Biochemist: The target is a DUF2383 domain-containing protein from Chitinophaga, possibly just one domain of it. The binder is an 84-residue minibinder.

Target sequence: MQLNEKLLEALSDLVRINQDRVDGYKKAIELTEDTDLKALFQRMADESHTYIDQLNNVLLDGGGDVAQGSSVYGKLYRTWMNVKATFSGRDRQVLLSSCEYAEDATQRSYEEVLRSSTPMPYSVRELIANQKGALRGSHETVRTYRDLEKIPH

Starting binder: SRELEEFKRRLRGILADPSLSATQKMLEAAKTFYNFFIAAVDKLKEARGSGDAARARYYERLLDELAEENVATFPEIKRQRERQ

The predicted pose of the binder on its target:
């Protein structure tokens, strides 16, 4: 069944933000020496990889193609990759704060799609809503790790 | 643009603040950038929704300029940390 062009573009944007998320966490894994953060970031990247596959299946089945380019939030992610590259992973506080802002941008991207007036099959809406819900849980986990850095001794 | 000049002013204030460590300067710069970036994204969406192509191009350019200015801040923060 062919999806309308506005929906195809919205789905492509979600692929793009998830690709940015994978790239960001893979870089963060390289920069940190902390085993707990490497494990956390790997789970985050794996999550987005799954969503990319799911969204691409919907795109291809709907008459679209694999997404190219960057989301409107792409410059945010690229800026934070440059921060990570400039400073080693020695500062957990800066690294986790950057991840939390990126997670907030991811939530905004999903909310925009779900609030859109473009016609959407129920199964596609359900997929997007389920991904957003799981990503909200991931966002809260990153926030919790960040907030543990603020606890004084 | 007005937004870009205000952003630059805020960044200069952060860099010049002797009470902030390099880590604190990075955190404050990231917070400032995120707030300005998200505000510009919201304005871009409004312009696109109303069909105002000129405003959309203005905010697209502003997003680029904010990102470039933010990235340019990090070498100075690093230099300040190395002097400590």
């Amino acid at each position: 069944m062919q999806l309308n062009e506005k929906l195809l573009e919205a789905l492509s944007d979600l692929v793009r933000i998830n690709q940015d998320r994978v790239d960001g966490y893979k870089k963060a894994i390289e920069l940190t020496e902390d085993t707990d953060l490497k494990a956390l970031f790997q789970r985050m990247a794996d999550e987005s990889h799954t969503y990319i596959d799911q969204l691409n299946n919907v795109l291809l089945d709907g008459g679209g193609d694999v997404a190219q380019g960057s989301s409107v939030y792409g410059k945010l992610y690229r800026t934070w990759m440059n921060v990570k590259a400039t400073f080693s992973g020695r500062d957990r506080q800066v690294l986790l704060s950057s991840c939390e802002y990126a997670e907030d941008a991811t939530q905004r991207s999903y909310e925009e799609v779900l609030r859109s007036s473009t016609p959407m099959p129920y199964s596609v809406r359900e997929l997007i809503a389920n991904q957003k819900g799981a990503l909200r849980g991931s966002h809260e986990t990153v926030r919790t790790y960040r907030d543990l850095e603020k606890i004084p001794h | 643009s007005r937004e870009l000049e205000e952003f630059k002013r805020r960044l200069r204030g952060i860099l010049a603040d002797p009470s902030l460590s390099a880590t604190q300067k990075m955190l404050e710069a990231a917070k400032t950038f995120y707030n300005f970036f998200i505000a510009a994204v919201d304005k871009l969406k409004e312009a696109r929704g109303s069909g105002d192509a000129a405003r959309a191009r203005y905010y697209e350019r502003l997003l680029d300029e904010l990102a470039e200015e933010n990235v340019a801040t990090f070498p100075e923060i690093k230099r300040q940390r190395e002097r400590q």

What does the site look like?

Structural biologist: It is mostly helical. The target offers hydrophobic and aromatic side chains such as V72, Y73, L76, V94 and Y101, alongside charged K75, D104, R108 and E112. The binder meets them with its second and third helices. Every structure and binding outcome here is computed, not measured.

Biochemist: Each round mutates the current lead, beginning with the starting binder. Would A30L/F33Y outcompete it?

Structural biologist: Yes, it is predicted to, and it becomes the current lead. Both positions are in helix 2. A30 only grazes target Y101, whereas leucine reaches W80, S98 and Y101. Y33 keeps phenylalanine's contacts with target L76 and T79, adds W80 and hydrogen-bonds to T79. Fuller packing and the new bond may both help, although the salt bridge from binder D42 to target R108 disappears.

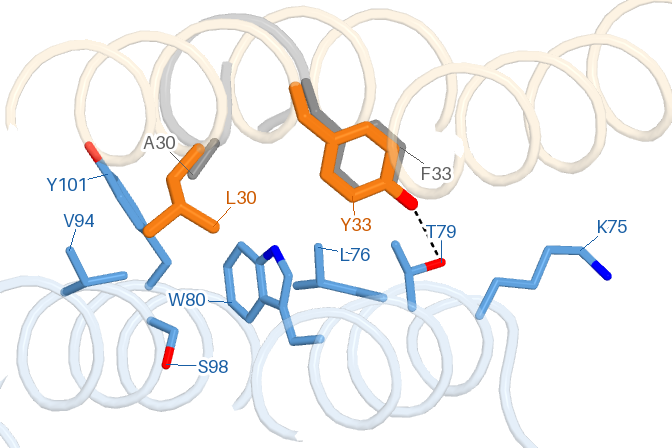
A30L/F33Y near target T79, W80, S98 and Y101, with old side chains gray, new ones orange and target residues blue. Only one of the repeated predictions is pictured each time, with dashes for its possible hydrogen bonds; the discussion ignores those that don't recur across predictions.

Biochemist: Should I expect A39R to leave binding intact, or change it?

Structural biologist: Leave it intact, according to the prediction. Neither side chain at this helix 2 position holds a contact with the target. Binder L30 loses touch with target S98 and Y101, apparently without cost. The lead is unchanged.

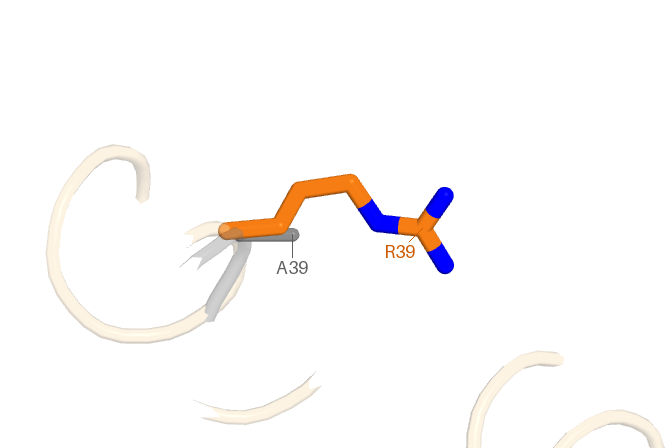
A39R, with no target residue close enough to draw.

Biochemist: Is the binder worse after Y34S/D42S?

Structural biologist: Yes, its predicted binding is far worse. In the lead, Y34 on helix 2 lies against target L76, W80, Y101 and D104, and hydrogen-bonds to D104 and the backbone of A105. Serine manages only a hydrogen bond to W80. Binder position 42 makes no lasting contact either way, so I suspect the missing tyrosine.

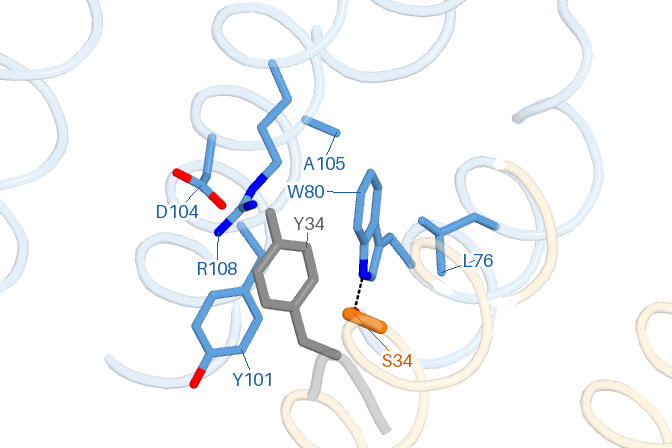
Y34S among target L76, W80, Y101, D104 and A105.

Biochemist: Would Y34V/D42T beat the current lead?

Structural biologist: No, it is expected to lose by a wide margin. Valine touches target W80 and Y101, but gives up L76 and the hydrogen bonds to D104 and A105. Binder T42 stays out of contact. A small hydrophobic group seems a poor substitute for a long ring with a polar tip, though this is again a double mutation.

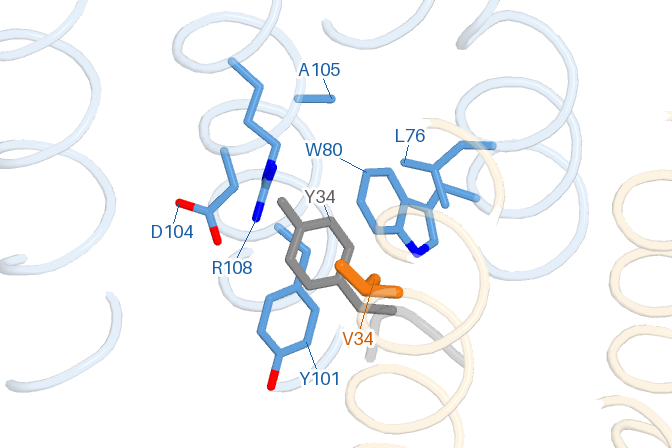
Y34V among target L76, W80, Y101, D104 and A105.

Biochemist: Does V41A/N70R change binding?

Structural biologist: Yes, much for the worse in the model. In the lead, V41 on helix 2 rests against target V72 and Y73, and N70 on helix 3 against T79. The variant cannot be placed reliably on the target, so I have no new contacts to interpret. Lost hydrophobic packing or crowding by arginine could be responsible.

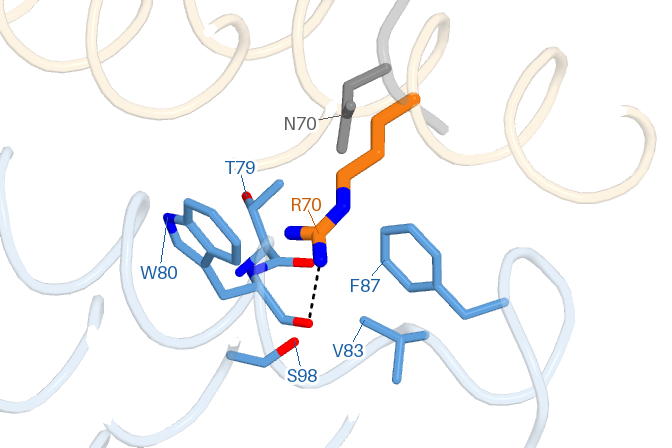
N70R with target T79, W80, V83 and F87.

Biochemist: Is it a weaker binder with A67E?

Structural biologist: No, it is predicted to bind about the same. A67, on helix 3, touches target T79. Glutamate keeps that contact and adds a hydrogen bond to it, perhaps gaining little because such polar groups bond well with water anyway. The lead stays.

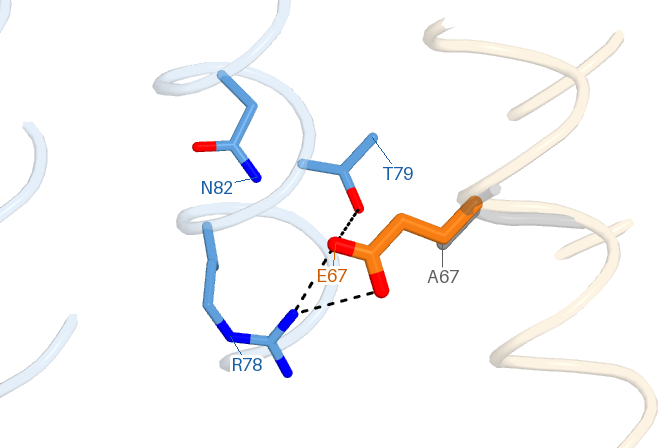
A67E beside target R78, T79 and N82.

Biochemist: Would I38M/A67R outcompete the current lead?

Structural biologist: No, the prediction has it losing. On helix 2, methionine keeps isoleucine's contact with target R108 and adds Y73. Binder R67 still touches target T79, while L30 loses target S98. These contacts don't explain the decline, and I can't assign it to either mutation.

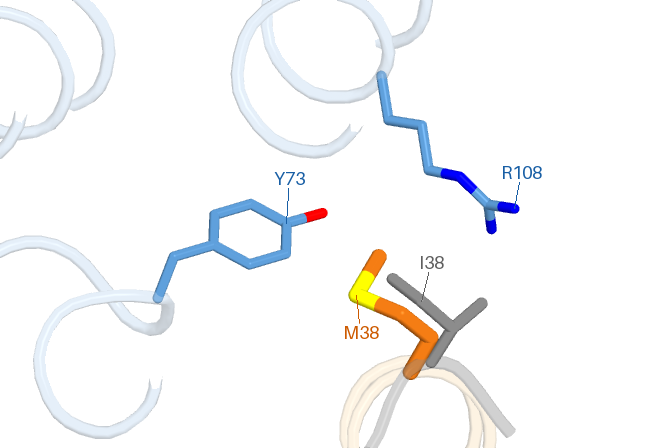
I38M with target Y73 and R108.

Biochemist: Should I expect E3L to alter binding?

Structural biologist: No, computed binding is essentially intact. Position 3 lies in helix 1, and neither glutamate nor leucine engages the target, so the extra hydrophobic surface has no partner there.

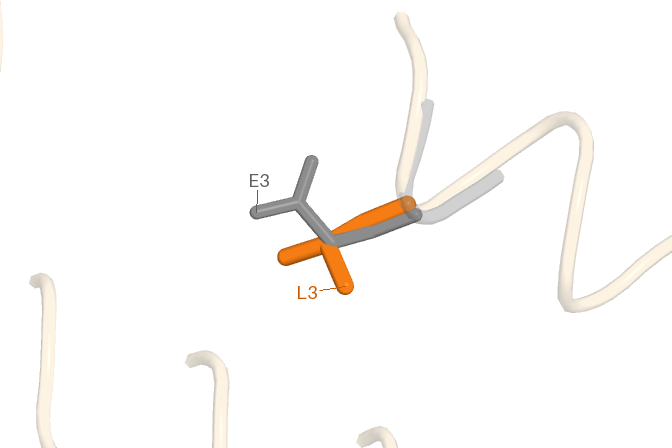
E3L, with no target residue within drawing range.

Biochemist: Is the binder worse after L27V/E60Q?

Structural biologist: Yes, it is predicted to bind worse. L27 on helix 2 contacts target Q93 and V94, but the shorter valine reaches only Q93. On helix 3, E60 brushes target K75, while glutamine loses both that contact and the complementary charge. Binder L63 also leaves K75. Either mutation could contribute.

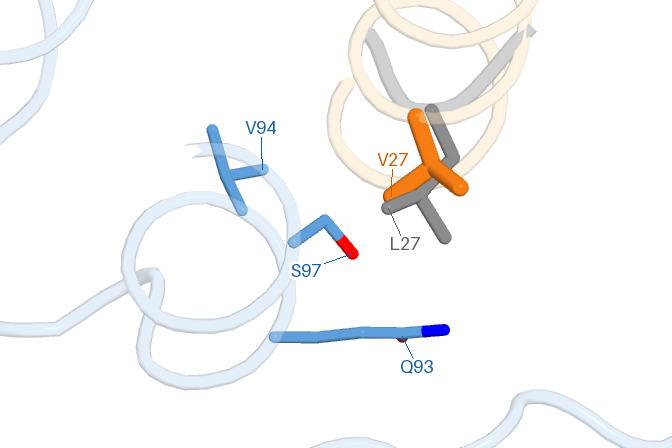
L27V near target Q93, V94 and S97.

Biochemist: Would K31Q win against the current lead?

Structural biologist: Probably not; they look evenly matched in the prediction. Lysine at this helix 2 position skims target Y101, and glutamine settles against it more fully. That seems too small a gain to matter, and the lead stands.

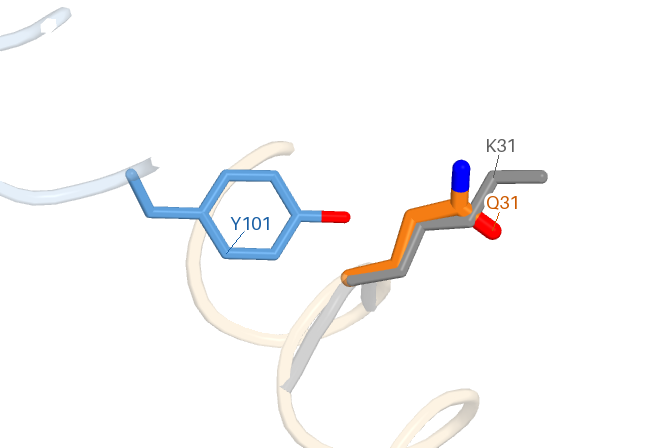
K31Q beside target Y101.

Biochemist: Does L27A/L30Q leave binding intact?

Structural biologist: No, predicted binding becomes far worse. Binder A27 reaches neither target Q93 nor V94. Q30 touches target V83 in place of leucine's W80, S98 and Y101. Removing both leucines probably strips this end of helix 2 of much of its hydrophobic grip, though I can't separate their shares.

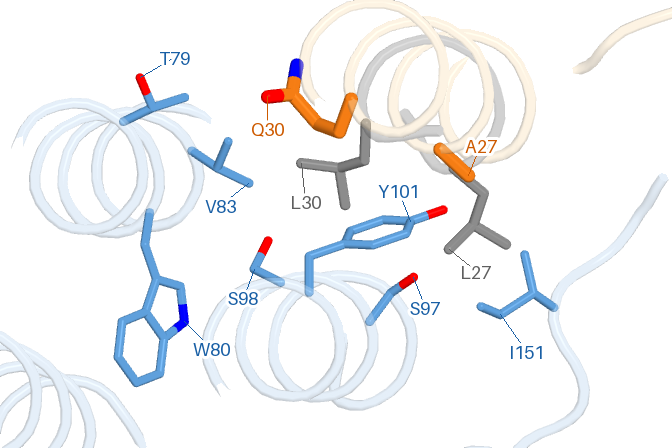
L27A/L30Q with target W80, V83, S97, S98 and Y101.

Biochemist: Is it a poorer binder with L27F/Y33R?

Structural biologist: Yes, far poorer by the prediction. Binder F27 keeps target Q93 but exchanges V94 for S97. R33 still touches target T79 and W80, but loses L76 and the hydrogen bond to T79. Binder T23 also loses its hydrogen bond to target D91. The bulkier ring may fit badly, or the charge may be unwelcome beside hydrophobic residues.

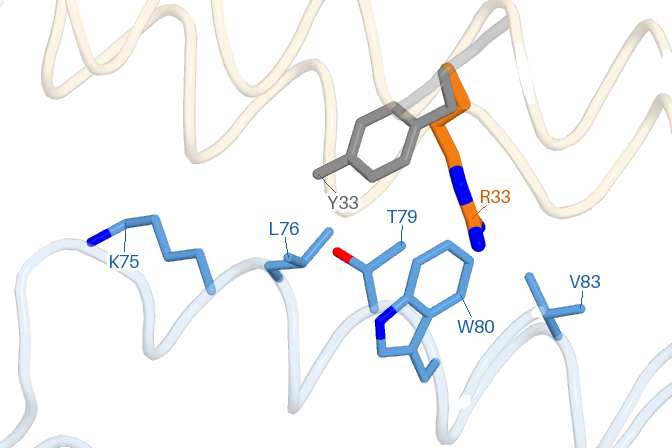
Y33R among target K75, L76, T79 and W80.

Biochemist: Would Y33H/D42W outcompete the current lead?

Structural biologist: Probably not; their predicted binding is similar, so the lead stays. Binder H33 loses target L76 and the hydrogen bond to T79, but still touches T79 and now hydrogen-bonds to W80. Binder W42 finds no stable partner. Another polar ring thus seems acceptable at 33, and those particular tyrosine contacts look dispensable.

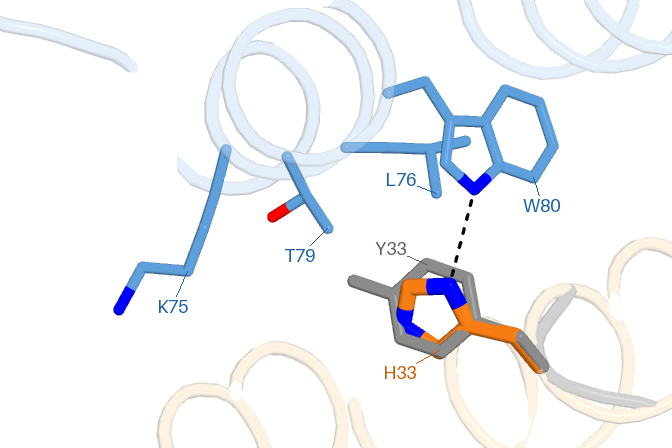
Y33H among target L76, T79 and W80.

Biochemist: Should I expect K78R to change binding?

Structural biologist: No, it should stay intact, going by the model. K78 on helix 3 leans on target T86 and hydrogen-bonds to its backbone. Arginine loses the packing but keeps the bond, as suits another long hydrogen-bond donor. It isn't carried forward.

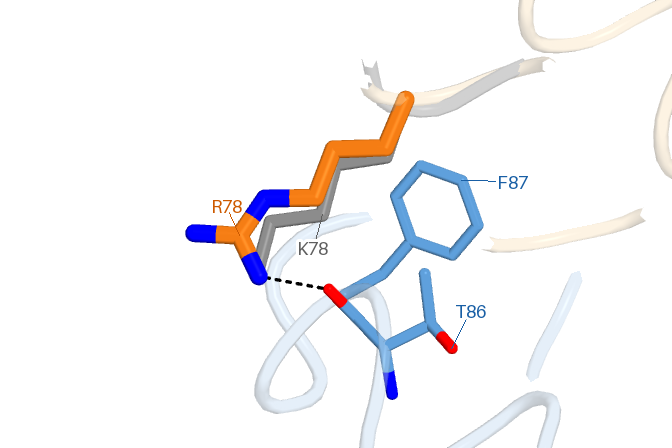
K78R near target T86 and F87.

Biochemist: Is the binder worse after Y34R/P75L?

Structural biologist: Yes, it is expected to bind worse. Binder R34 touches target Y101 and forms a salt bridge with D104, but loses L76, W80 and the backbone bond to A105. It also brings positive charge close to target R108. On helix 3, L75 touches target T86 just as proline does. That points toward position 34, without isolating it.

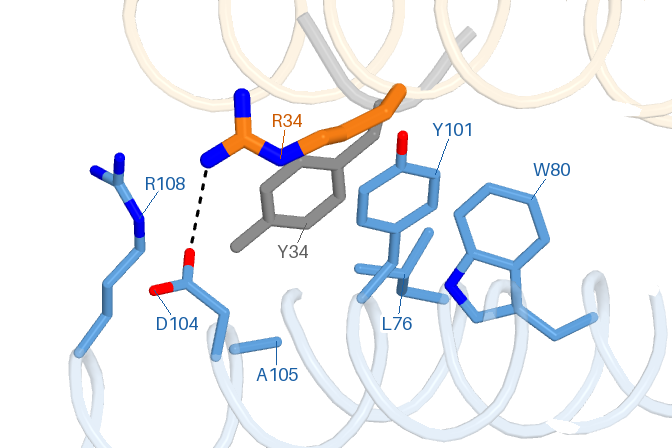
Y34R among target L76, Y101, D104, A105 and R108.

Biochemist: Would A67S beat the current lead?

Structural biologist: Probably not; the prediction puts them level. Serine keeps alanine's contact with target T79 and adds a hydrogen bond. As with glutamate here, that bond brings no evident benefit, and the lead is unchanged.

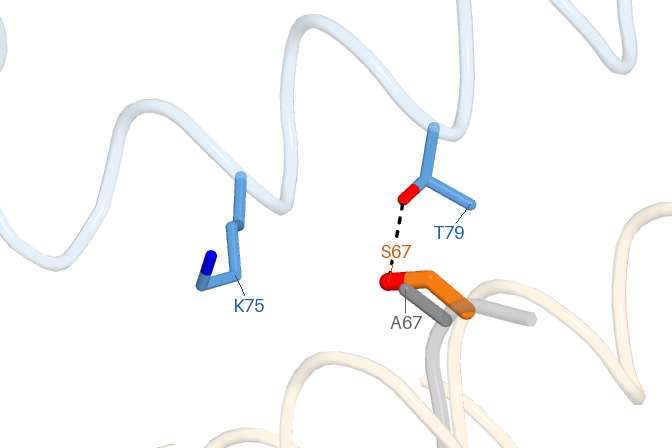
A67S beside target K75 and T79.

Biochemist: Does P75E leave binding intact, or change it?

Structural biologist: It changes predicted binding for the better, and this variant becomes the current lead. Glutamate touches target T86, as proline does. Elsewhere, binder L44 gains target V72, while binder M26 loses target F87 and both Y33 and Y34 lose target W80. The contacts offer no clear explanation. Replacing proline may let helix 3 sit more favorably, but that is an inference.

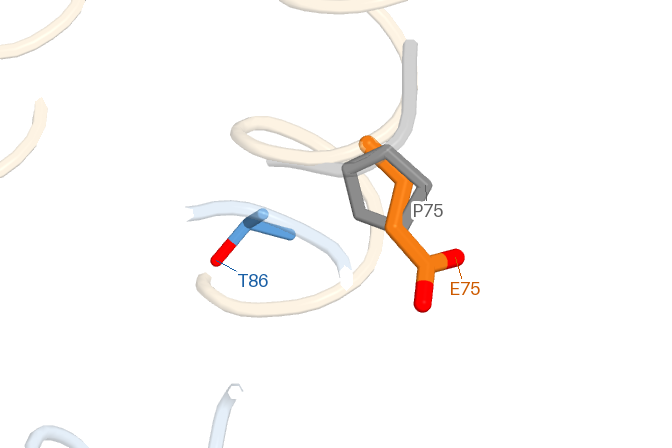
P75E beside target T86.

Biochemist: Is the binder worse than this lead after Y34K?

Structural biologist: Yes, its predicted binding is far worse. Lysine touches target Y101 and makes a salt bridge with D104, but loses L76 and the hydrogen bond to the A105 backbone. Here position 34 changes alone, so the loss belongs to it. Pairing charges with D104 apparently cannot replace tyrosine's combination of ring packing and hydrogen bonding.

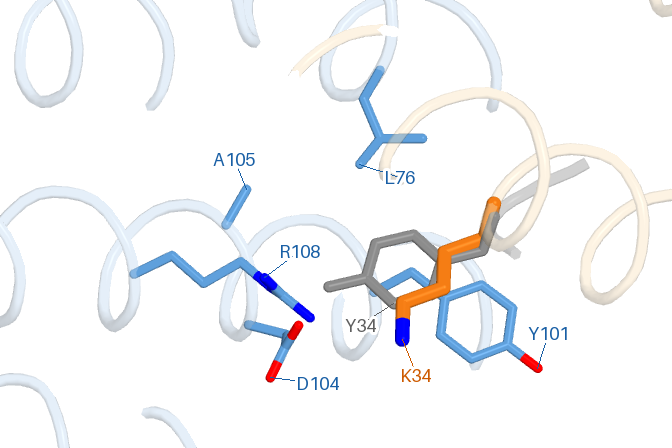
Y34K among target L76, Y101, D104, A105 and R108.

Biochemist: Which design comes out best overall?

Structural biologist: The one carrying A30L/F33Y/P75E. It is predicted to bind far better than the starting binder, with a confidently modelled interface.

Its sequence: SRELEEFKRRLRGILADPSLSATQKMLEALKTYYNFFIAAVDKLKEARGSGDAARARYYERLLDELAEENVATFEEIKRQRERQ

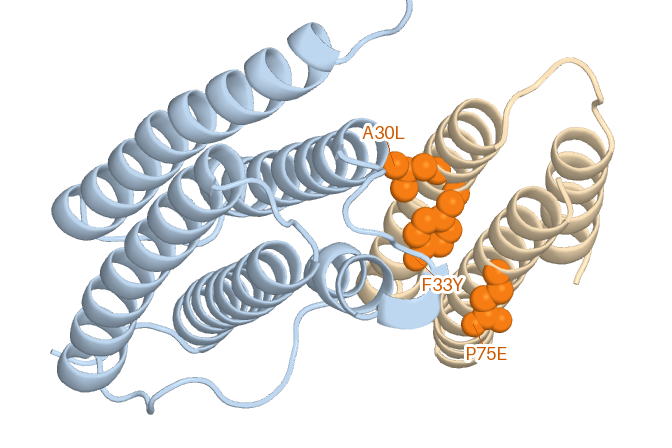
The whole final complex, with the target pale blue, the binder pale orange and side chains that differ from the start as orange spheres.

Biochemist: So what does this target want from a binder?

Structural biologist: The predictions favor a largely hydrophobic, aromatic face on helix 2. The clearest preference is tyrosine at 34, lying against target L76 and Y101 while hydrogen-bonding to D104 and the A105 backbone. They also favor leucine at 27 for target Q93 and V94, leucine at 30 for S98 and Y101, and a polar ring at 33 beside T79, although that evidence comes from paired mutations.

Binder F37 and V41 cover the target's surface from V72 to L76, and I38 meets R108. Salt bridges join binder K45, D64 and R81 to target E112, K75 and D91, respectively. These appear in the best model but are never tested singly. On helix 3, glutamate is favored over proline at 75.

The predictions argue against small or positively charged residues at 34. More tentatively, they disfavor replacing L27, putting glutamine at 30 or arginine at 33, and the pairs V41A/N70R and I38M/A67R. They show little to gain from an extra hydrogen bond at 67, or from changing positions such as 3 and 39 that don't reach the target.